# Substitutions in a minibinder against a DUF2237 domain-containing protein

Target, a DUF2237 domain-containing protein: MNNRSEQLNFFNERLEVCSESPMTGYNRNGKCETNAIDLGSHLICATVTKRFLEYTKSMGNDLSTPRPNFRFPGLKDGDNWCLCVSRWVQAQKAGVAPPVVLRATNKKALPYLQNQGLGIEDLENNN

Starting binder, 64 residues: DEEIKKIIEYQKKHIKELIEEYKKKGLSEDELFVAVIKDASKKFPNQSYFVIEQIFLYIVGLDI

Predicted starting complex, target first:
């Protein structure tokens, strides 16, 4: 069973690039790809907003401050980033989820969303 | 894959314990990272620093 040859978006197509500037992805290859050691499930390509960045920072997830030790440049409003599913869901439940780029979002996120009572429609309809 | 997940869970448990121990010493966030990664790398010499760092980030809840 070869699950590594190609990971797909919700359209059953090859994942599009989420961002190369800033360089995102668990593997820092610009795509929201995952593997067995990606504990955070960095699967949702989102266009981060000021509101989301402020909220997620208040919840212990500071994505605005650069962290060179982790090769993390800091994000600003309008940047795309491969978010951990749990952090996106946390923001969604608070009404501040950032918009999702579905063609760059890994469909492997679906089971995690379903476990939280969410589905594809919630990715499409996030405010 | 099942074997890999088992190894990661074992390492996660130990790294979580290291984080808790060093937090009791009042270390700054940067000092905590340095100390925990150093000790974890010695305990798990066959594990890459990248994976150890990612386990640390997961435990502290940073979506990096």
């Amino acid at each position: 069973m070869n699950n590594r040859s190609e990971q797909l978006n919700f359209f059953n197509e090859r994942l599009e690039v989420c961002s190369e500037s800033p360089m995102t992805g668990y593997n820092r290859n610009g795509k929201c790809e995952t593997n067995a050691i990606d504990l955070g499930s960095h699967l949702i390509c989102a266009t981060v907003t000021k509101r989301f960045l402020e909220y997620t920072k208040s919840m212990g997830n500071d994505l605005s401050t650069p962290r060179p030790n982790f090769r993390f440049p800091g994000l600003k409003d309008g940047d795309n980033w491969c978010l951990c599913v749990s952090r996106w869901v946390q923001a969604q439940k608070a009404g501040v989820a950032p918009p999702v780029v579905l063609r760059a979002t890994n469909k492997k996120a679906l089971p995690y969303l379903q476990n939280q009572g969410l589905g594809i429609e919630d990715l499409e309809n996030n405010n | 894959d099942e074997e890999i997940k088992k190894i990661i869970e074992y390492q996660k448990k130990h790294i979580k314990e290291l984080i808790e121990e060093y937090k009791k010493k009042g270390l700054s966030e940067d000092e905590l990272f340095v100390a925990v990664i150093k000790d974890a790398s010695k305990k798990f010499p066959n594990q890459s620093y990248f994976v150890i760092e990612q386990i640390f980030l997961y435990i502290v809840g940073l979506d990096i």

The site is made mostly of target loops. Binder helix 1 lies against target Ile37 and Leu39, helix 2 meets target Arg67 and Phe70, and helix 3 spans target Tyr26, Leu39, Gly40 and Phe70. The binder's C-terminal loop reaches target Asn61, Phe72 and the stretch from Trp81 to Arg87.

All structures and binding outcomes here come from a structure prediction model, and none is measured in an assay. Each variant is built on and compared with the reference, the best design so far, which is initially the starting binder.

## E29R and Y58I

Binder Glu29, in helix 2, forms a salt bridge with target Arg67, and binder Tyr58, in helix 3, rests against target Leu39 and Gly40. Given E29R and Y58I, the model expects diminished binding.

The variant cannot be placed reliably, so its contacts are unknown. Arginine may repel target Arg67, and isoleucine may cover the loop less well than a flat ring, but the two effects cannot be separated.

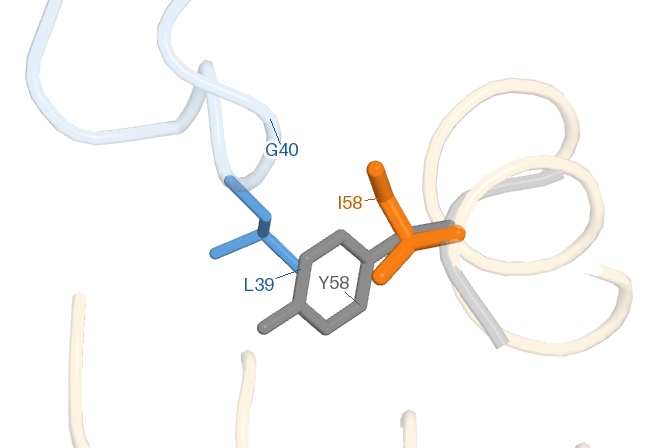
Y58I beside target Leu39 and Gly40, with the old side chain in gray, the new one in orange and target residues in blue. These views use one predicted model apiece and draw its polar contacts as dashes; the text follows the consensus of the predictions, so the two can differ.

## I4E, Y58H and L62F

Binder Ile4, in helix 1, grazes target Ile37, while Tyr58 covers target Leu39 and Gly40, and loop residue Leu62 meets target Asn61. Checked in silico, I4E, Y58H and L62F together look like a wash and are not kept.

Binder Glu4 brushes target Ala36, and His58 retains target Leu39. Binder Phe62 spreads over target Gly60, Asn61, Asp62 and Arg67, while Ile64 of the binder loses Arg67. Histidine may be an adequate ring at position 58, or the broader contact at 62 may offset a loss.

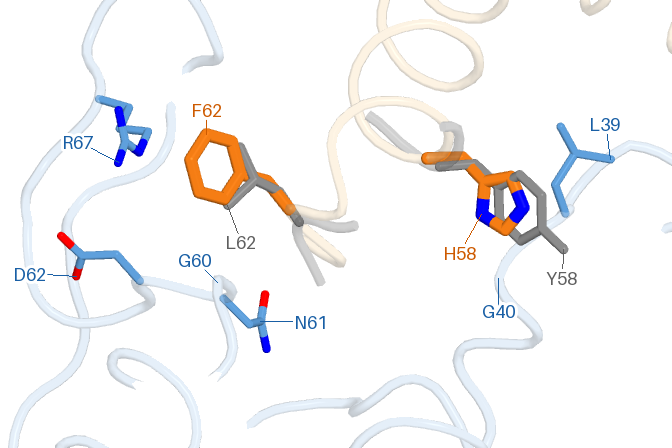
L62F and Y58H with target Leu39, Gly40, Gly60, Asn61, Asp62 and Arg67.

## Y58Q and G61P

Binder Tyr58 lies on target Leu39 and Gly40, and loop residue Gly61 makes a backbone hydrogen bond to target Arg87. Predicted binding after Y58Q and G61P deteriorates.

No dependable arrangement of the complex emerges. Proline restricts the backbone and could distort the loop, while glutamine gives up the aromatic face at position 58.

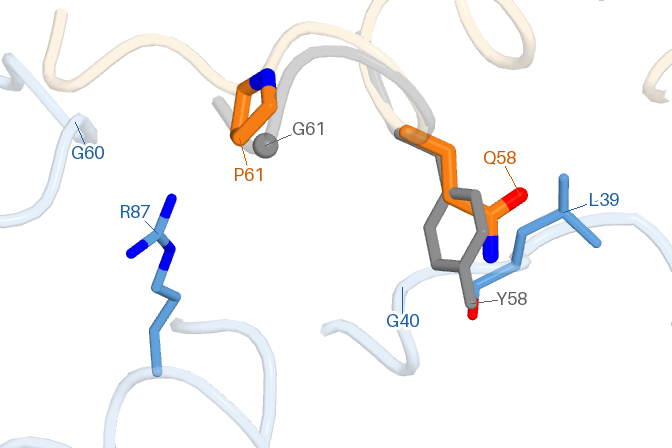
Y58Q and G61P laid onto the earlier design's pose, with target Leu39, Gly40, Gly60 and Arg87.

## I8R, V51I and E53D

Binder Ile8, in helix 1, sits against target Ile37 and Leu39. In helix 3, Val51 just reaches target Ile37 and Glu53 skims target Asn69. Given I8R, V51I and E53D, the model expects weaker binding.

The binder's placement is uncertain. A charged arginine facing two aliphatic side chains is a plausible cause, although the two conservative substitutions may also contribute.

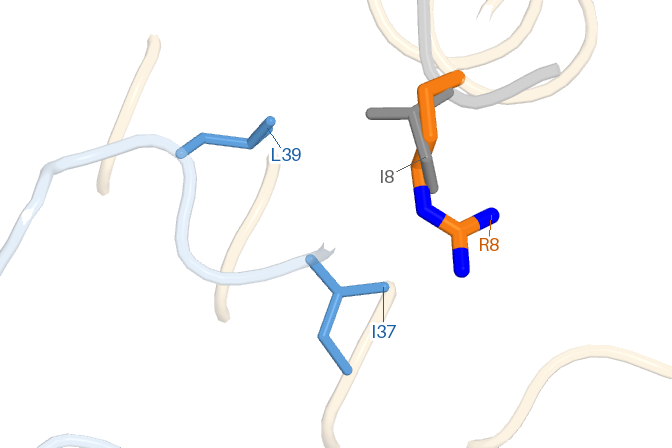
I8R with target Ile37 and Leu39.

## E29Q and D63L

Binder Glu29 pairs with target Arg67. In the binder loop, Asp63 makes backbone hydrogen bonds to target Asn61 and Trp81, bonds to the backbone of target Cys84, and nestles against target Leu83, Cys84 and Arg87. Checked in silico, E29Q with D63L comes out about even, and the reference stays.

Binder Gln29 has no lasting contact. The new leucine keeps the backbone bond to target Asn61 and touches target Cys84 and Arg87, but the other hydrogen bonds go. Binder Leu62 gains target Asp62, and binder Ile64 trades target Arg67 for target Leu63 and Phe70, which may compensate.

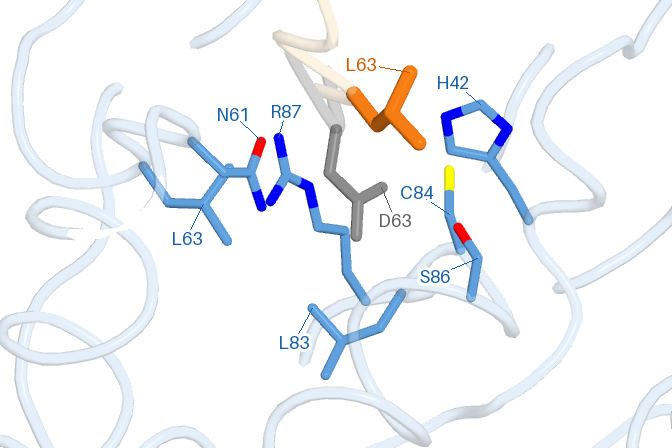
D63L with target His42, Asn61, Leu63, Leu83, Cys84, Ser86 and Arg87.

## K12W and G61A

Binder Lys12, in helix 1, lightly touches target Leu39, and the backbone of binder Gly61 bonds to target Arg87. Modelled binding after K12W and G61A declines.

The model does not settle on a binding mode. Glycine allows backbone angles that even alanine disfavors, and the loop may need them. The bulky tryptophan could also be responsible.

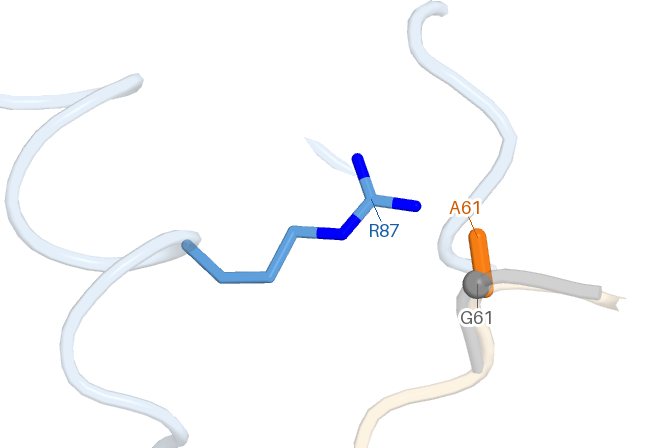
G61A with target Arg87.

## F50L, I55K and L57N

Along binder helix 3, Phe50 leans on target Tyr26, Ile55 grazes target Leu39, and Leu57 meets target Phe70. Given F50L, I55K and L57N, the model expects reduced binding.

The predicted complex is too uncertain to read. Together these substitutions shrink the helix's hydrophobic surface, which probably suits the target's aromatic and aliphatic side chains poorly.

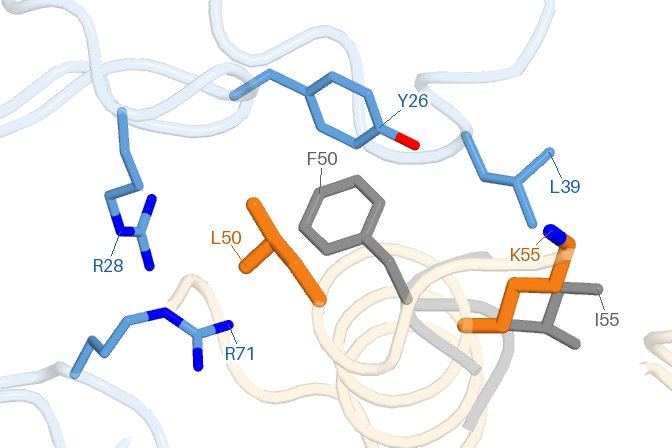
F50L and I55K with target Tyr26, Arg28, Leu39 and Arg71.

## I8L, Y58A and D63L

Binder Ile8 and Tyr58 share target Leu39, and binder Asp63 hydrogen-bonds to target Asn61, Trp81 and Cys84. Checked in silico, I8L, Y58A and D63L look like a downgrade.

No trustworthy contacts can be assigned. Because D63L is tolerated alongside E29Q, suspicion falls on the lost ring at position 58, though that substitution is not isolated.

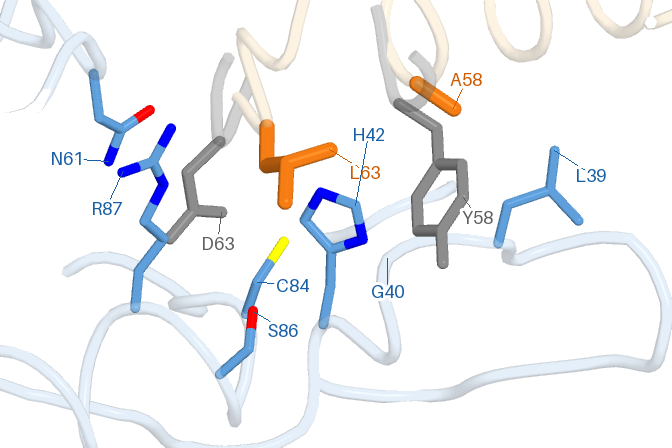
D63L and Y58A with target Leu39, Gly40, His42, Asn61, Cys84, Ser86 and Arg87.

## F56Q

Binder Phe56, in helix 3, rests on target Phe70. Predicted binding after F56Q remains comparable, and the starting binder is still the reference.

Binder Gln56 makes no persistent contact, while binder Ile64 picks up target Phe70. The ring at position 56 seems dispensable, perhaps because binder Phe33 and Leu57 also cover that residue.

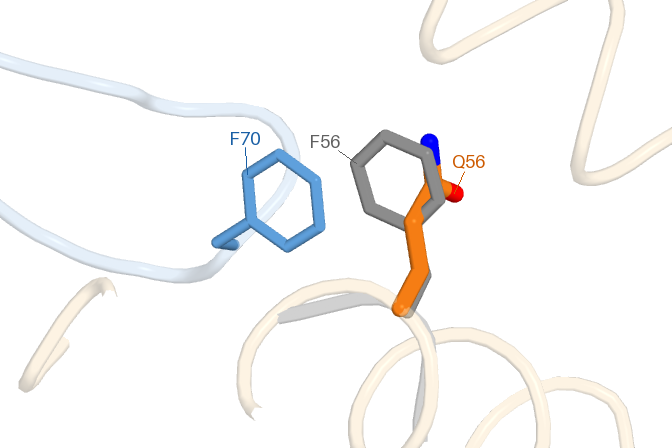
F56Q with target Phe70.

## F50W

Binder Phe50, early in helix 3, lies against target Tyr26. Given F50W, the model expects greatly improved binding, and this variant becomes the reference.

Binder Trp50 now lies against target Arg28. Elsewhere, binder Lys5 gains target Ala36, and binder Ile64 loses target Arg67. As the only substitution, F50W earns the credit. The larger, electron-rich indole is a good partner for arginine, so a cation–π interaction is a reasonable explanation.

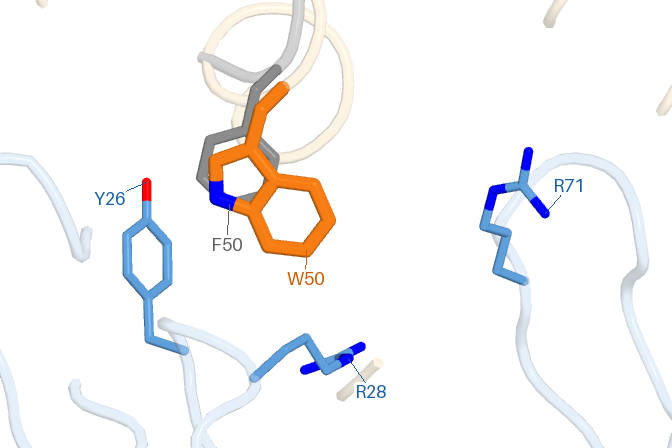
F50W with target Tyr26, Arg28 and Arg71.

## L57M and D63L

Binder Leu57 touches target Phe70. Binder Asp63 retains its hydrogen bonds in the new reference and also meets target Leu63. Checked in silico, L57M with D63L looks like a step down.

Binder Met57 stays on target Phe70, but leucine at binder position 63 again lacks the bonds to target Trp81 and Cys84. Binder Trp50 gains a hydrogen bond to the backbone of target Tyr26, and binder Leu62 gains target Asp62. The lost bonds may matter more here than alongside E29Q, or the flexible methionine may carry the cost.

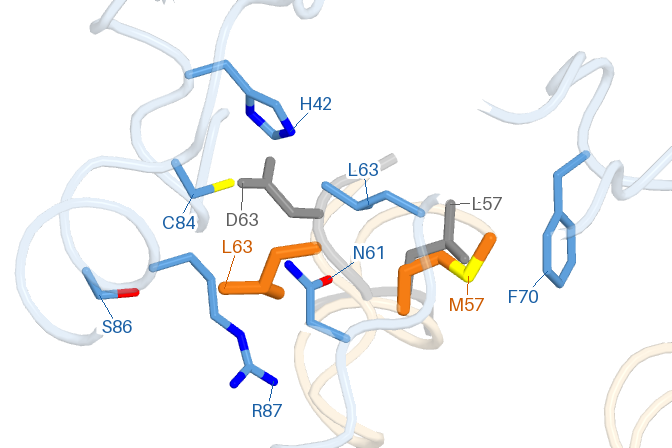
D63L and L57M with target His42, Asn61, Leu63, Phe70, Cys84, Ser86 and Arg87.

## E9R, K12L and D63L

Binder Glu9 and Lys12, in helix 1, both skim target Leu39, while binder Asp63 bonds to target Asn61, Trp81 and Cys84. Computed binding after E9R, K12L and D63L deteriorates sharply.

Binder Arg9 finds no stable partner, Leu12 only brushes target Leu39, and position 63 loses the same bonds as before. New contacts link binder Glu53 to target Phe70, Leu62 to target Asp62, and the Ile64 backbone to target Arg28. D63L may contribute, but the contacts do not explain the size of the drop.

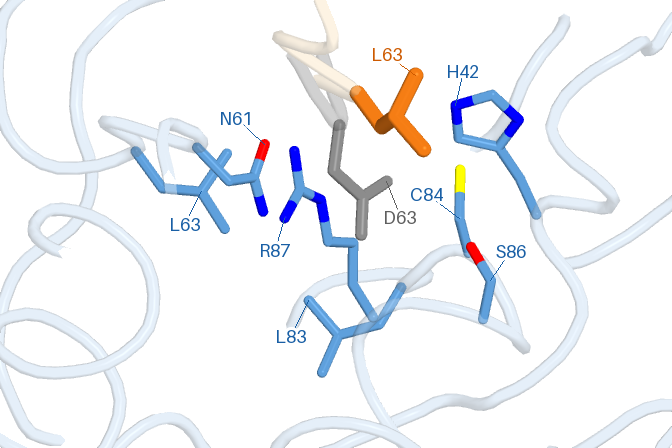
D63L with target His42, Asn61, Leu63, Leu83, Cys84, Ser86 and Arg87.

## Q54M

Binder Gln54, in helix 3, sits against target Tyr26. Given Q54M, the model expects diminished binding.

Binder Met54 still meets target Tyr26. Binder Ile4 gains target Ala36, and Trp50 gains target Phe70 and a bond to the target Tyr26 backbone, while binder Asp63 loses target Leu63. These shifts offer no clear cause, though the position may prefer a polar amide to a thioether.

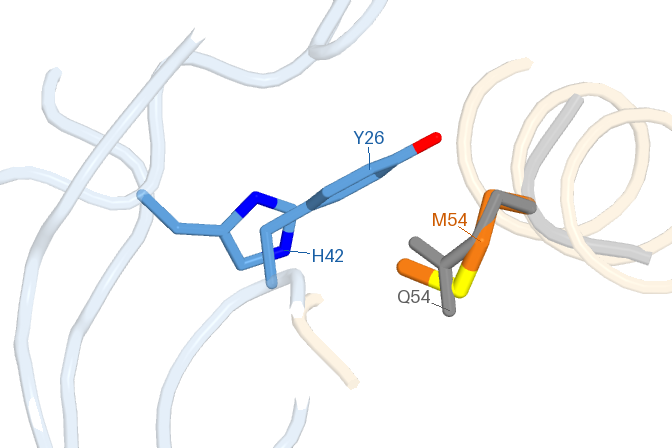
Q54M with target Tyr26 and His42.

## G61N and L62Q

Binder Gly61 bonds through its backbone to target Arg87, and binder Leu62 touches target Asn61 and Arg67 in this reference. Checked in silico, G61N with L62Q looks like a major downgrade.

The model finds no convincing fit. As with proline and alanine, replacing the glycine may strain the loop, and the polar glutamine could also weaken the packing next to it.

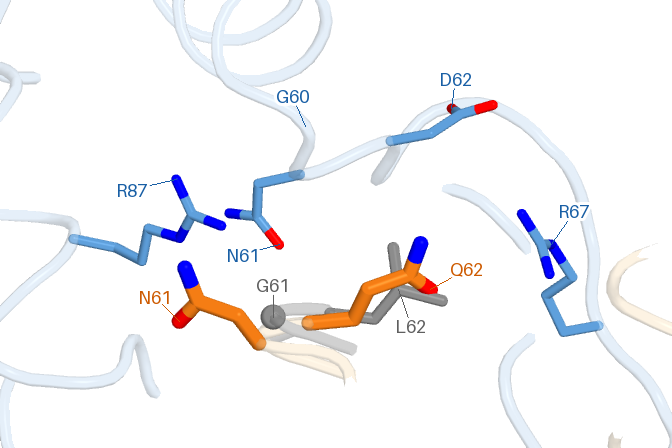
L62Q and G61N with target Gly60, Asn61, Asp62, Arg67 and Arg87.

## I8V and E9N

Binder Ile8 contacts target Ile37 and Leu39, and binder Glu9 just reaches target Leu39. Predicted binding after I8V and E9N improves, and both join F50W in the reference.

Binder Val8 and Asn9 keep the same partners. Binder Val51 now settles against target Ile37, and Trp50 bonds to the backbone of target Tyr26, although that bond also appears in poorer variants. The smaller valine may let the helices sit closer to the target, but removing the charge at position 9 could matter too.

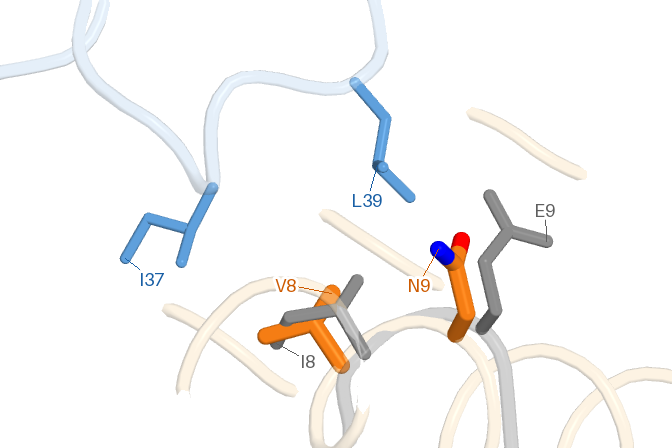
I8V and E9N with target Ile37 and Leu39.

## I4A, H14Q and L57F

In binder helix 1, Ile4 grazes target Ile37 and His14 has no regular target partner. Binder Leu57 rests on target Phe70. Given I4A, H14Q and L57F, the model expects improved binding, and all three are carried forward.

Binder Ala4 still grazes target Ile37, and Gln14 remains unengaged. Binder Phe57 meets target Phe70, as binder Leu62 and Ile64 now do, while binder Phe56 loses that contact. Ring-to-ring packing is a plausible source of the gain, but L57F is not tested alone.

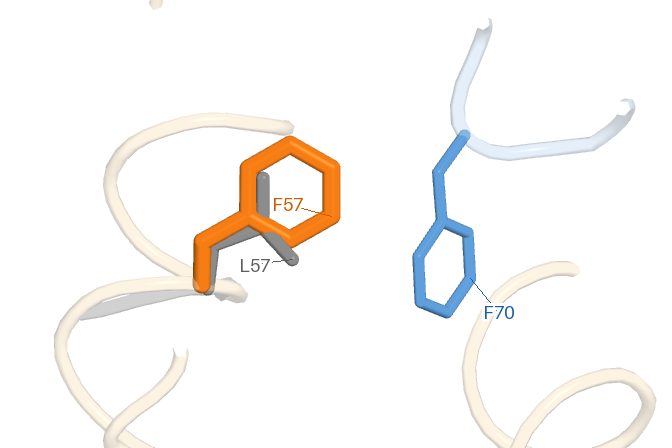
L57F with target Phe70.

## The final design

The best design overall carries I4A, I8V, E9N, H14Q, F50W and L57F. It is predicted to bind far better than the starting binder, and its interface is modelled with confidence.

Final sequence: DEEAKKIVNYQKKQIKELIEEYKKKGLSEDELFVAVIKDASKKFPNQSYWVIEQIFFYIVGLDI

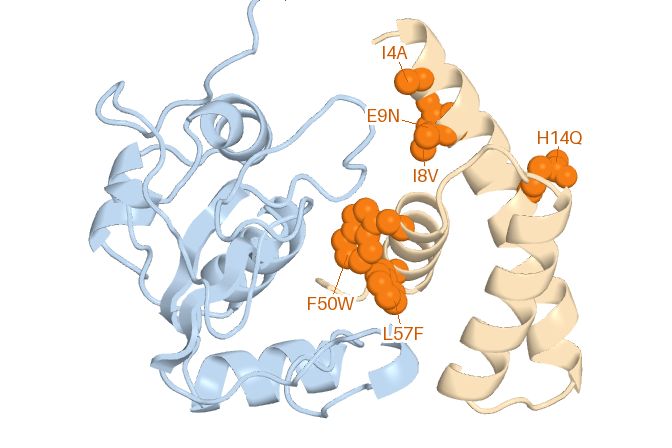
The whole final complex, with the target in pale blue, the binder in pale orange and the side chains that differ from the start as orange spheres.

## What this target wants from a binder

The predictions favor an aromatic face on binder helix 3. The clearest evidence is for Trp50 against target Arg28, and for glutamine over methionine at position 54, beside target Tyr26. Less directly, they support Phe57 on target Phe70 and a ring at position 58 over target Leu39. Binder Phe33 also covers target Phe70, whereas position 56 tolerates glutamine.

On helix 1, the favored design places a compact hydrophobic Val8 against target Ile37 and Leu39. In the binder loop it keeps Gly61, a hydrophobic residue at 62 and the hydrogen-bonded Asp63. Binder Glu29 and Glu53 pair with target Arg67 and Arg71, respectively, although one variant loses the Glu29 bridge at no net predicted cost.

The predictions argue against replacing binder Gly61, removing the ring at 58, putting arginine at 8 or trading several hydrophobic residues of helix 3 for smaller or polar ones. Leucine at binder position 63 appears only in variants that are neutral or worse. These cautions all come from combined substitutions, so they are less certain than the preferences at positions 50 and 54.